Designing a minibinder for ATP synthase subunit delta

The target is ATP synthase subunit delta from Gammaproteobacteria.

Target sequence: MAEKNTLARPYAIAAFKQAQEERKLNRWLGMLRFLVAVAADPDMAKIIKDPRVSKSYLTELLLDITKKNLSKTGENFVRVLVEAGRMEVISEILQLFEKELDKFKKRSRVQVTSAYPLTPAYRQDIEAAMKKRLGREVEISVAVDKSLIGGVVIHAGDVVIDISLRGRLTQLGLDLS

Starting binder: SDEEAKIFVAAMQALGEVMEEKGLKGNPKYRLVAKILNRVFELMFPDSPLKAKFKKAYEKAMA

Modelled complex:
Amino acid sequence: MAEKNTLARPYAIAAFKQAQEERKLNRWLGMLRFLVAVAADPDMAKIIKDPRVSKSYLTELLLDITKKNLSKTGENFVRVLVEAGRMEVISEILQLFEKELDKFKKRSRVQVTSAYPLTPAYRQDIEAAMKKRLGREVEISVAVDKSLIGGVVIHAGDVVIDISLRGRLTQLGLDLS
Amino acid sequence: SDEEAKIFVAAMQALGEVMEEKGLKGNPKYRLVAKILNRVFELMFPDSPLKAKFKKAYEKAMA
Repeated sequence: MAEKNTLARPYAIAAFKQAQEERKLNRWLGMLRFLVAVAADPDMAKIIKDPRVSKSYLTELLLDITKKNLSKTGENFVRVLVEAGRMEVISEILQLFEKELDKFKKRSRVQVTSAYPLTPAYRQDIEAAMKKRLGREVEISVAVDKSLIGGVVIHAGDVVIDISLRGRLTQLGLDLS
Repeated sequence: SDEEAKIFVAAMQALGEVMEEKGLKGNPKYRLVAKILNRVFELMFPDSPLKAKFKKAYEKAMA
């Protein structure tokens, strides 16, 4: 159990990175679920485990079953798995891919409204500070609103951090009332 | 998803066309491919509205 997860992890991470580069996370999730279903078929499971079955035959069989359902990079992934003898851990690959997908989906969204366009360096500083504050990865989106006069307003869920000049002037008005 | 089920129907239809064109309907490997794809469809899409269309394509391939 733990050993299978160790063998599967590099392939799950590689598949997730490929899916991110292609911007097709859901497509890759579907392809992996399909491969797990194929590998779980009683006839296929026997063939995967049979040492008398050549890697070339297994590859051809898998690609014939998955024709039209895999992208070219998905087909190459199957070839890599068969060559490495890792079709037996395809279920663990899917499970680890799903964990990576869950971490990605649980990234905190951080809306930054700025009086002026952010420099890349300042954007990076905000990202690092919010990651540290929230304890998880963040996704920064930036909008410009000159009515702030200066500074930024940061929204992260229910948390608002207002360090704009507009906000400071409004706060001074409340303090004088 | 319905989009995935449509791809399965297309895959079974294409397999059946290849088997017919090349005289491979008696070929054990191609019959195995069709059988596995059929069982996987039933597992993944038990409630799909495309179930009847897929079954028709499978029966044609195996005929």

Every structure and binding effect described here is a computational prediction, not a measurement.

The first trial mutates the binder's first helix. With A10D in place, predicted binding is about the same as for the starting design. Ala10 only grazes the target's Lys68, and Asp10 finds no lasting partner despite its complementary charge. The starting design remains the incumbent, the best binder so far.

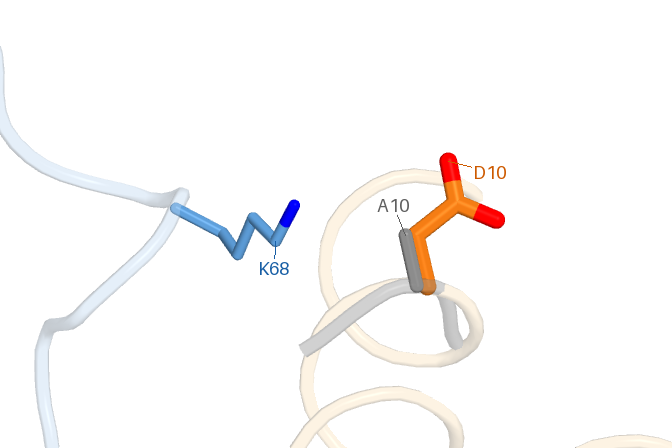
A10D near the target's Lys68, with the old side chain in gray, the new one in orange and target residues in blue. In every panel, a dashed line is a polar contact in that particular model; the text follows the consensus of the predictions, so the two can differ.

After I36S, in the second helix, the binder is predicted to hold on far more loosely than the incumbent. Ile36 nestles against the target's Asp41, Met44 and Ile65, while the serine variant cannot be placed with confidence. A small, polar side chain probably leaves this largely greasy patch poorly covered.

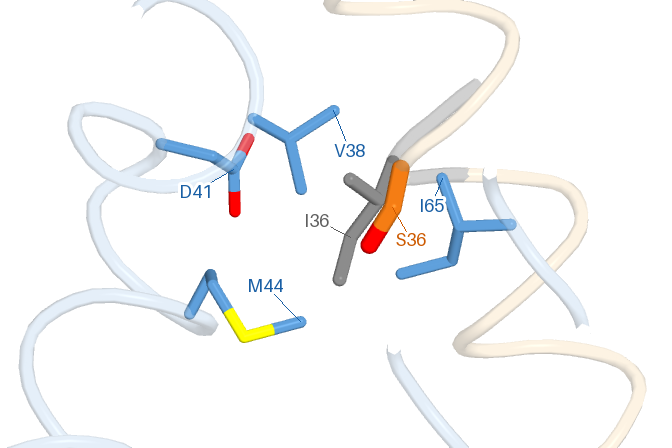
I36S overlaid on the incumbent's pose, with the target's Val38, Asp41, Met44 and Ile65.

Following F8Y and A10V, the binder is expected to bind less tightly. Tyr8 rests against the target's Phe34 and Asn69, just as Phe8 does, and Val10 gives up alanine's faint touch on the target's Lys68. These small differences do not explain the decline or show which mutation causes it.

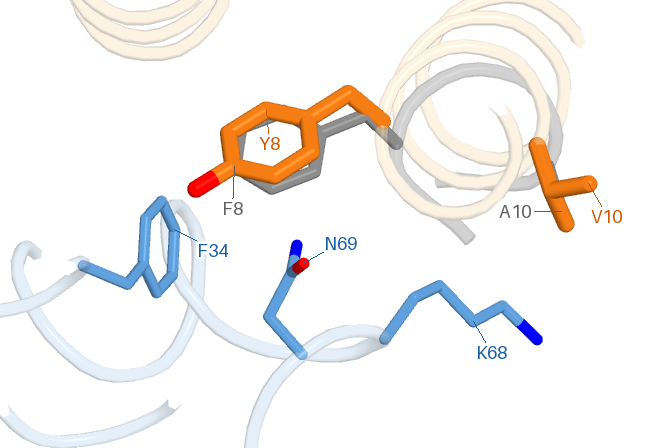
F8Y and A10V with the target's Phe34, Lys68 and Asn69.

With F8K and L37A in place, computed binding is stronger than for the incumbent. Lys8 keeps phenylalanine's contacts with the target's Phe34 and Asn69 and adds a hydrogen bond to Asn69. Lysine plausibly suits this spot because it offers both a hydrocarbon stem and a polar tip. Leu37 only brushes the target's Phe34 and Ile65, and Ala37 makes no stable contact. This trial cannot divide the credit, and both mutations go forward in the new incumbent.

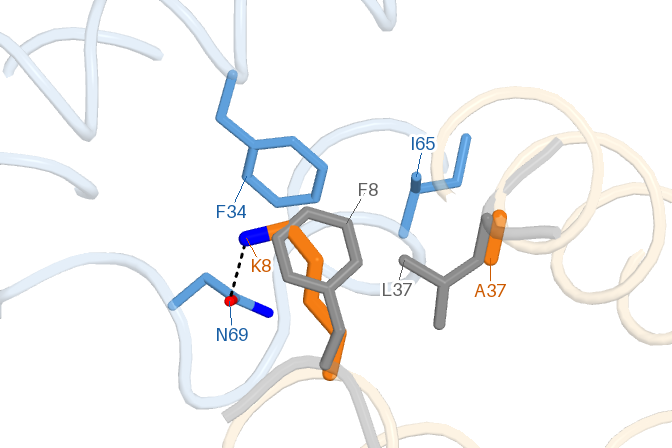
F8K and L37A with the target's Phe34, Ile65 and Asn69.

After V40I, the modelled grip is far looser than the incumbent's. Val40, in the second helix, fits against the target's Phe34, Ala37 and Val38, but Ile40 retains only Val38. Both side chains are hydrophobic, so the likely problem is shape, with too little room for the extra carbon.

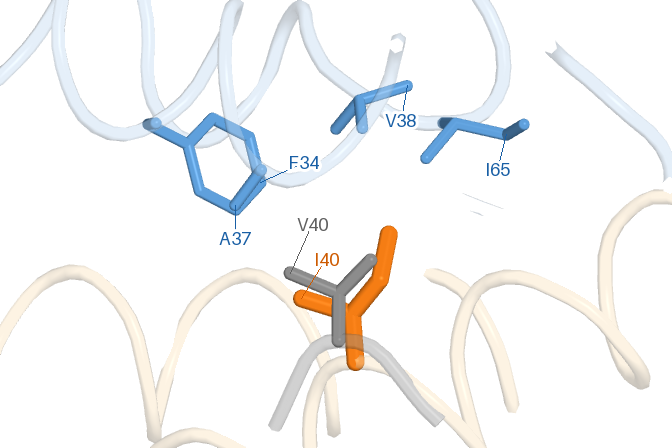
V40I with the target's Phe34, Ala37, Val38 and Ile65.

Following A11V, the binder is predicted to bind much less tightly. Val11, in the first helix, still meets the target's Lys68 as alanine does. However, the binder's Ile7 loses the target's Asn69, and the binder's Lys29 loses the target's Tyr57. The branched side chain may act as a wedge that shifts the whole binder.

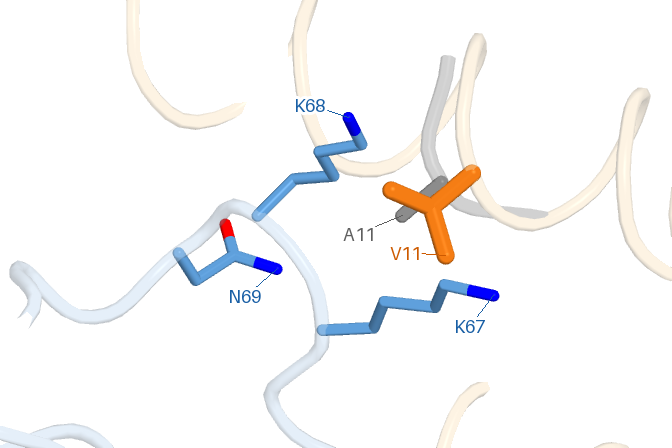
A11V with the target's Lys67, Lys68 and Asn69.

With K8F in place, predicted binding is far weaker than for the incumbent. The restored phenylalanine touches the target's Phe34 and Asn69 but cannot make lysine's hydrogen bond. The binder's Leu43 settles onto the target's Ala37, while its Ala11 and Lys29 come away from the target's Lys68 and Tyr57. Since L37A is still present, this trial isolates Lys8 as an important part of the earlier gain.

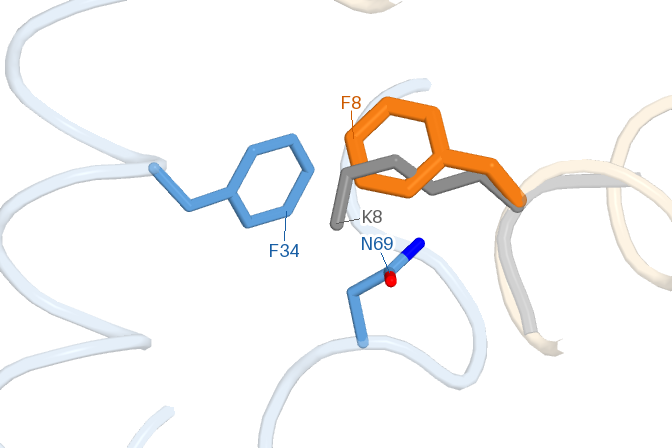
K8F with the target's Phe34 and Asn69.

After R39L, the binder is expected to hold on far more loosely. Arg39, in the second helix, forms salt bridges with the target's Asp41 and Asp43. Uncharged leucine cannot pair with these acidic side chains, which may be why no reliable binding arrangement emerges.

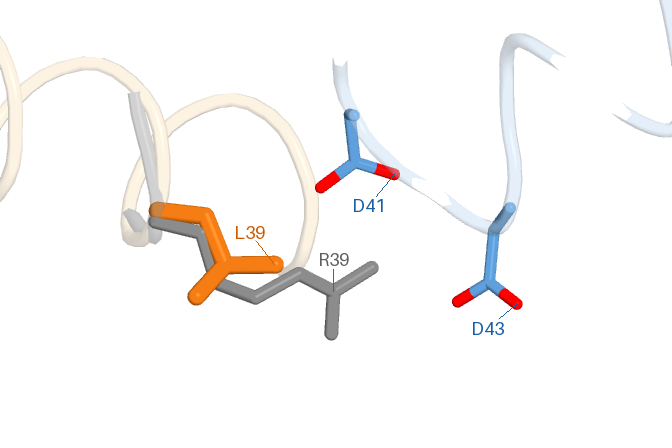
R39L overlaid on the incumbent's pose, with the target's Asp41 and Asp43.

Following I36Q and M44K, computed binding drops sharply. In the incumbent, Ile36 covers the target's Asp41, Met44 and Ile65, and the binder's own Met44 lies against the target's Phe34 and Ala37. The variant's position on the target is uncertain. Both mutations bring polar groups to mostly hydrophobic surfaces, so either could be responsible, although the earlier serine already suggests that position 36 dislikes polarity.

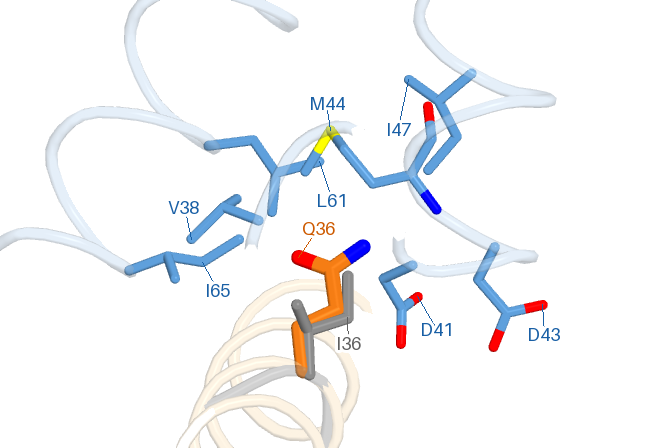
I36Q overlaid on the incumbent's pose, with nearby target residues including Asp41, Met44 and Ile65.

With R39K in place, modelled binding is far weaker than for the incumbent. Lysine keeps the positive charge that Arg39 presents to the target's Asp41 and Asp43, yet the variant has no dependable docking position. Taken with the leucine result, this suggests that charge alone is not enough. Arginine's reach and broad guanidinium group may be what let it engage both aspartates.

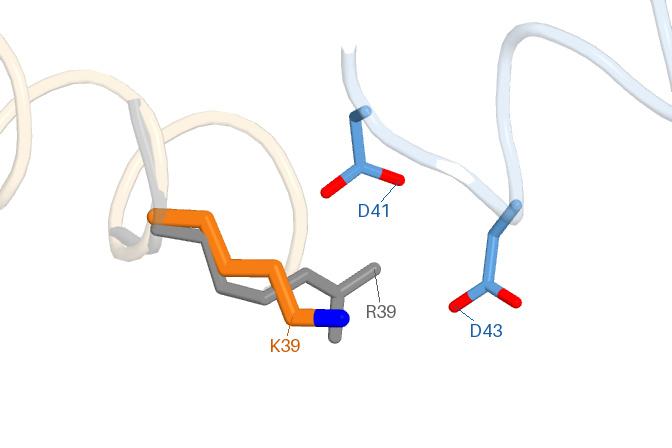
R39K with the target's Asp41 and Asp43.

After E4Q and K29M, the predicted hold is much looser. Glu4, in the first helix, scarcely reaches the target's Gly30 and Asn69. Lys29, in the second, leans on the target's Tyr57 and forms salt bridges with its Glu60 and Asp64. The variant cannot be positioned reliably. Methionine's lack of charge is the more obvious suspect, but neither mutation is tested alone.

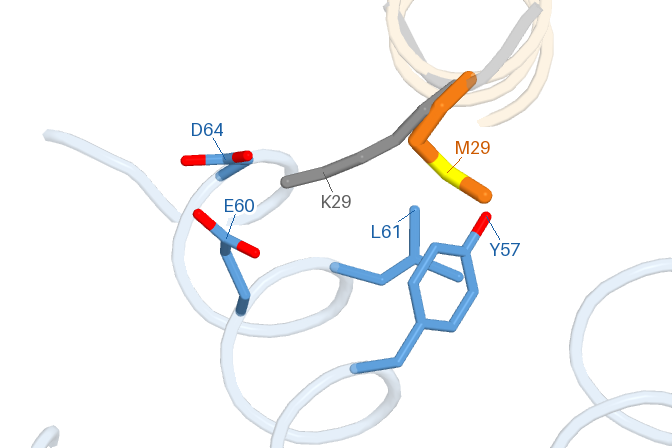
K29M overlaid on the incumbent's pose, with the target's Tyr57, Glu60, Leu61 and Asp64.

Following K8L and A11F, the binder is expected to bind far less tightly. Neither new side chain keeps a stable contact, so position 8 loses the target's Phe34 and Asn69, hydrogen bond included, and position 11 loses the target's Lys68. The binder's Val33 also leaves the target's Asp64, though its Leu43 gains the target's Ala37. A bulky ring at 11 may push the first helix away, but the loss of lysine could matter as much.

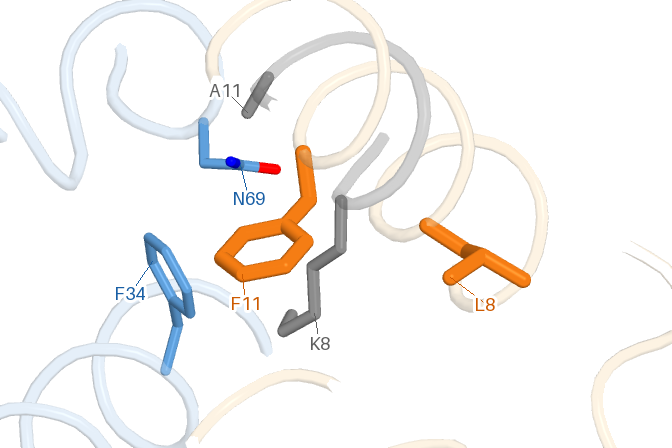
A11F and K8L, with the old binder overlaid on the new pose beside the target's Phe34 and Asn69.

With V33Y and I36S in place, computed binding is far weaker than for the incumbent. Val33 sits against the target's Asp64 and Ile65, one helical turn from Ile36, which shares Ile65 as a partner. The variant yields no trustworthy complex. Tyrosine may be too large here, but I36S was already very damaging alone, so this trial says little about position 33.

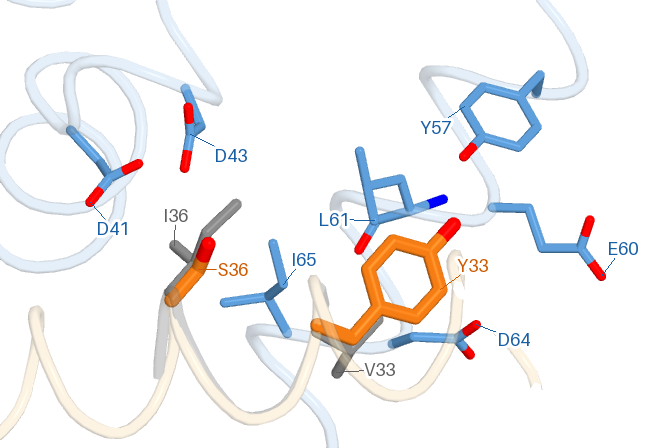
V33Y and I36S overlaid on the incumbent's pose, with target residues including Asp41, Asp64 and Ile65.

After L32W and V33T, the binder is predicted to hold on far more loosely. Leu32, in the second helix, contacts the target's Asp43 and Leu61, while Val33 contacts its Asp64 and Ile65. How the variant would dock is unclear. Tryptophan could crowd the site, and threonine swaps a methyl group for a hydroxyl near hydrophobic surface, but their effects cannot be separated.

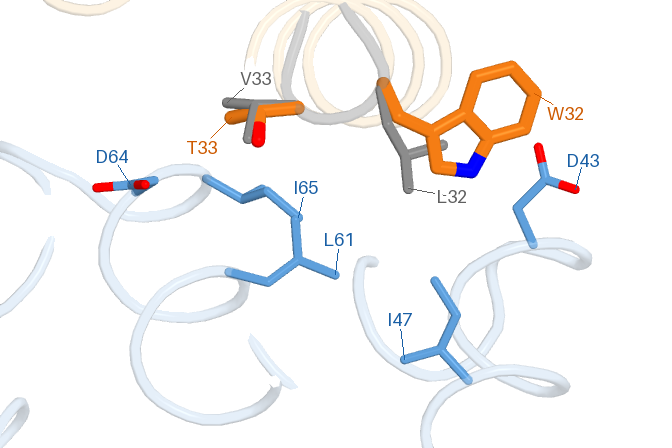
L32W and V33T overlaid on the incumbent's pose, with the target's Asp43, Ile47, Leu61, Asp64 and Ile65.

Following V33I and L43F, modelled binding falls steeply. Locally, both side chains gain contact: Ile33 adds the target's Leu61 to Asp64 and Ile65, and Phe43 rests on the target's Ala37, which Leu43 only skims. On the first helix, however, the binder's Ile7 loses the target's Lys68 and Asn69, and its Ala11 loses Lys68 too. Extra bulk on one helix may be levering the other off the target.

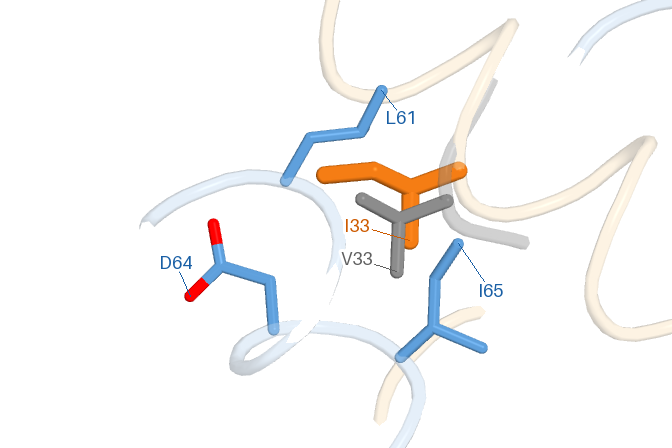
V33I with the target's Leu61, Asp64 and Ile65.

With A10D in place, now alongside Lys8 and Ala37, predicted binding is stronger than for the incumbent. Asp10, like Ala10, makes only glancing contact with the target's Lys68. A loose attraction between opposite charges is possible, but the contacts explain neither the gain nor why the same mutation was neutral in the starting design. A10D is carried forward in the new incumbent.

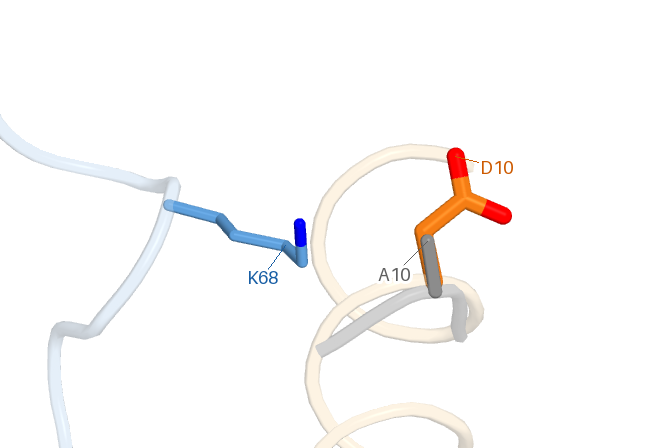
A10D beside the target's Lys68.

After K8F, this time with Asp10 present, the computed hold is far looser than the incumbent's. Phe8 again keeps the contacts with the target's Phe34 and Asn69 but lacks the hydrogen bond to Asn69. No other contact changes, which strengthens the inference that lysine's polar tip matters.

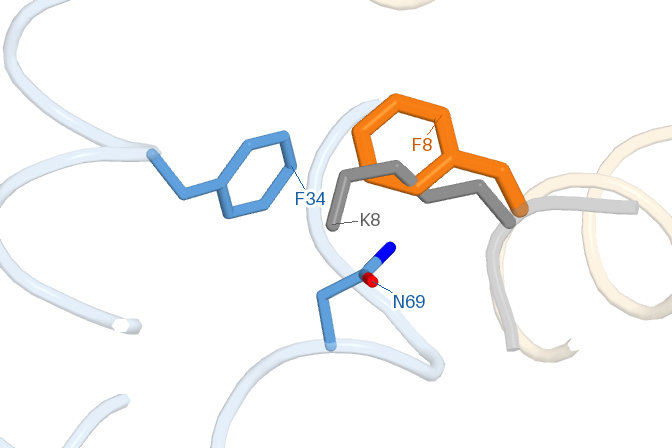
K8F beside the target's Phe34 and Asn69.

The best design overall carries F8K, A10D and L37A. It is predicted to bind far more strongly than the starting design, and its interface is modelled with confidence.

Final binder: SDEEAKIKVDAMQALGEVMEEKGLKGNPKYRLVAKIANRVFELMFPDSPLKAKFKKAYEKAMA

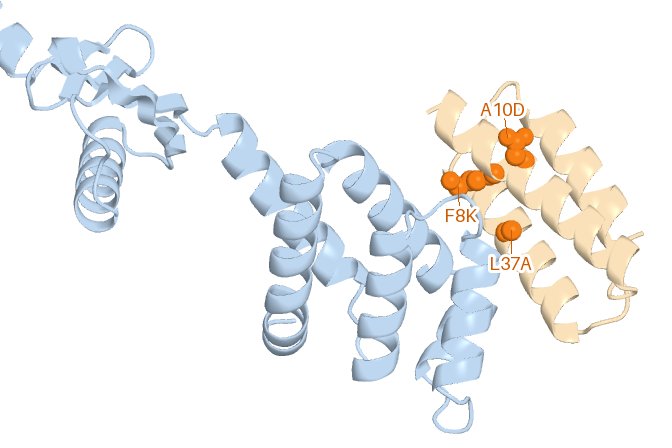
The final complex, with the target in pale blue, the binder in pale orange and the side chains that differ from the start as orange spheres.

Against this target, the predictions favor a closely fitted hydrophobic stripe on the binder's second helix. Leu32, Val33, Ile36, Val40 and Met44 together cover the target's Phe34, Ala37, Val38, Met44, Leu61 and Ile65. The clearest evidence is for a sizeable nonpolar side chain at 36 and compact valine at 40, since the other positions were only mutated in pairs. Positive charges flank this stripe: Lys29 meets the target's Glu60 and Asp64, and Arg39 meets its Asp41 and Asp43.

On the binder's first helix, the predictions favor Ile7 and a small Ala11 against the target's Lys68, with Lys8 lying on the target's Phe34 and hydrogen bonding to its Asn69. Asp10 helps in the design that already has Lys8 and Ala37, for reasons that remain unclear, and Ala37 has no demonstrated benefit of its own.

The predictions argue against polar residues in the stripe, larger side chains at 11 or 40, a return to phenylalanine at 8, and replacing Arg39, even with lysine. They also discourage adding bulk to gain a local contact when it costs the other helix its place on the target.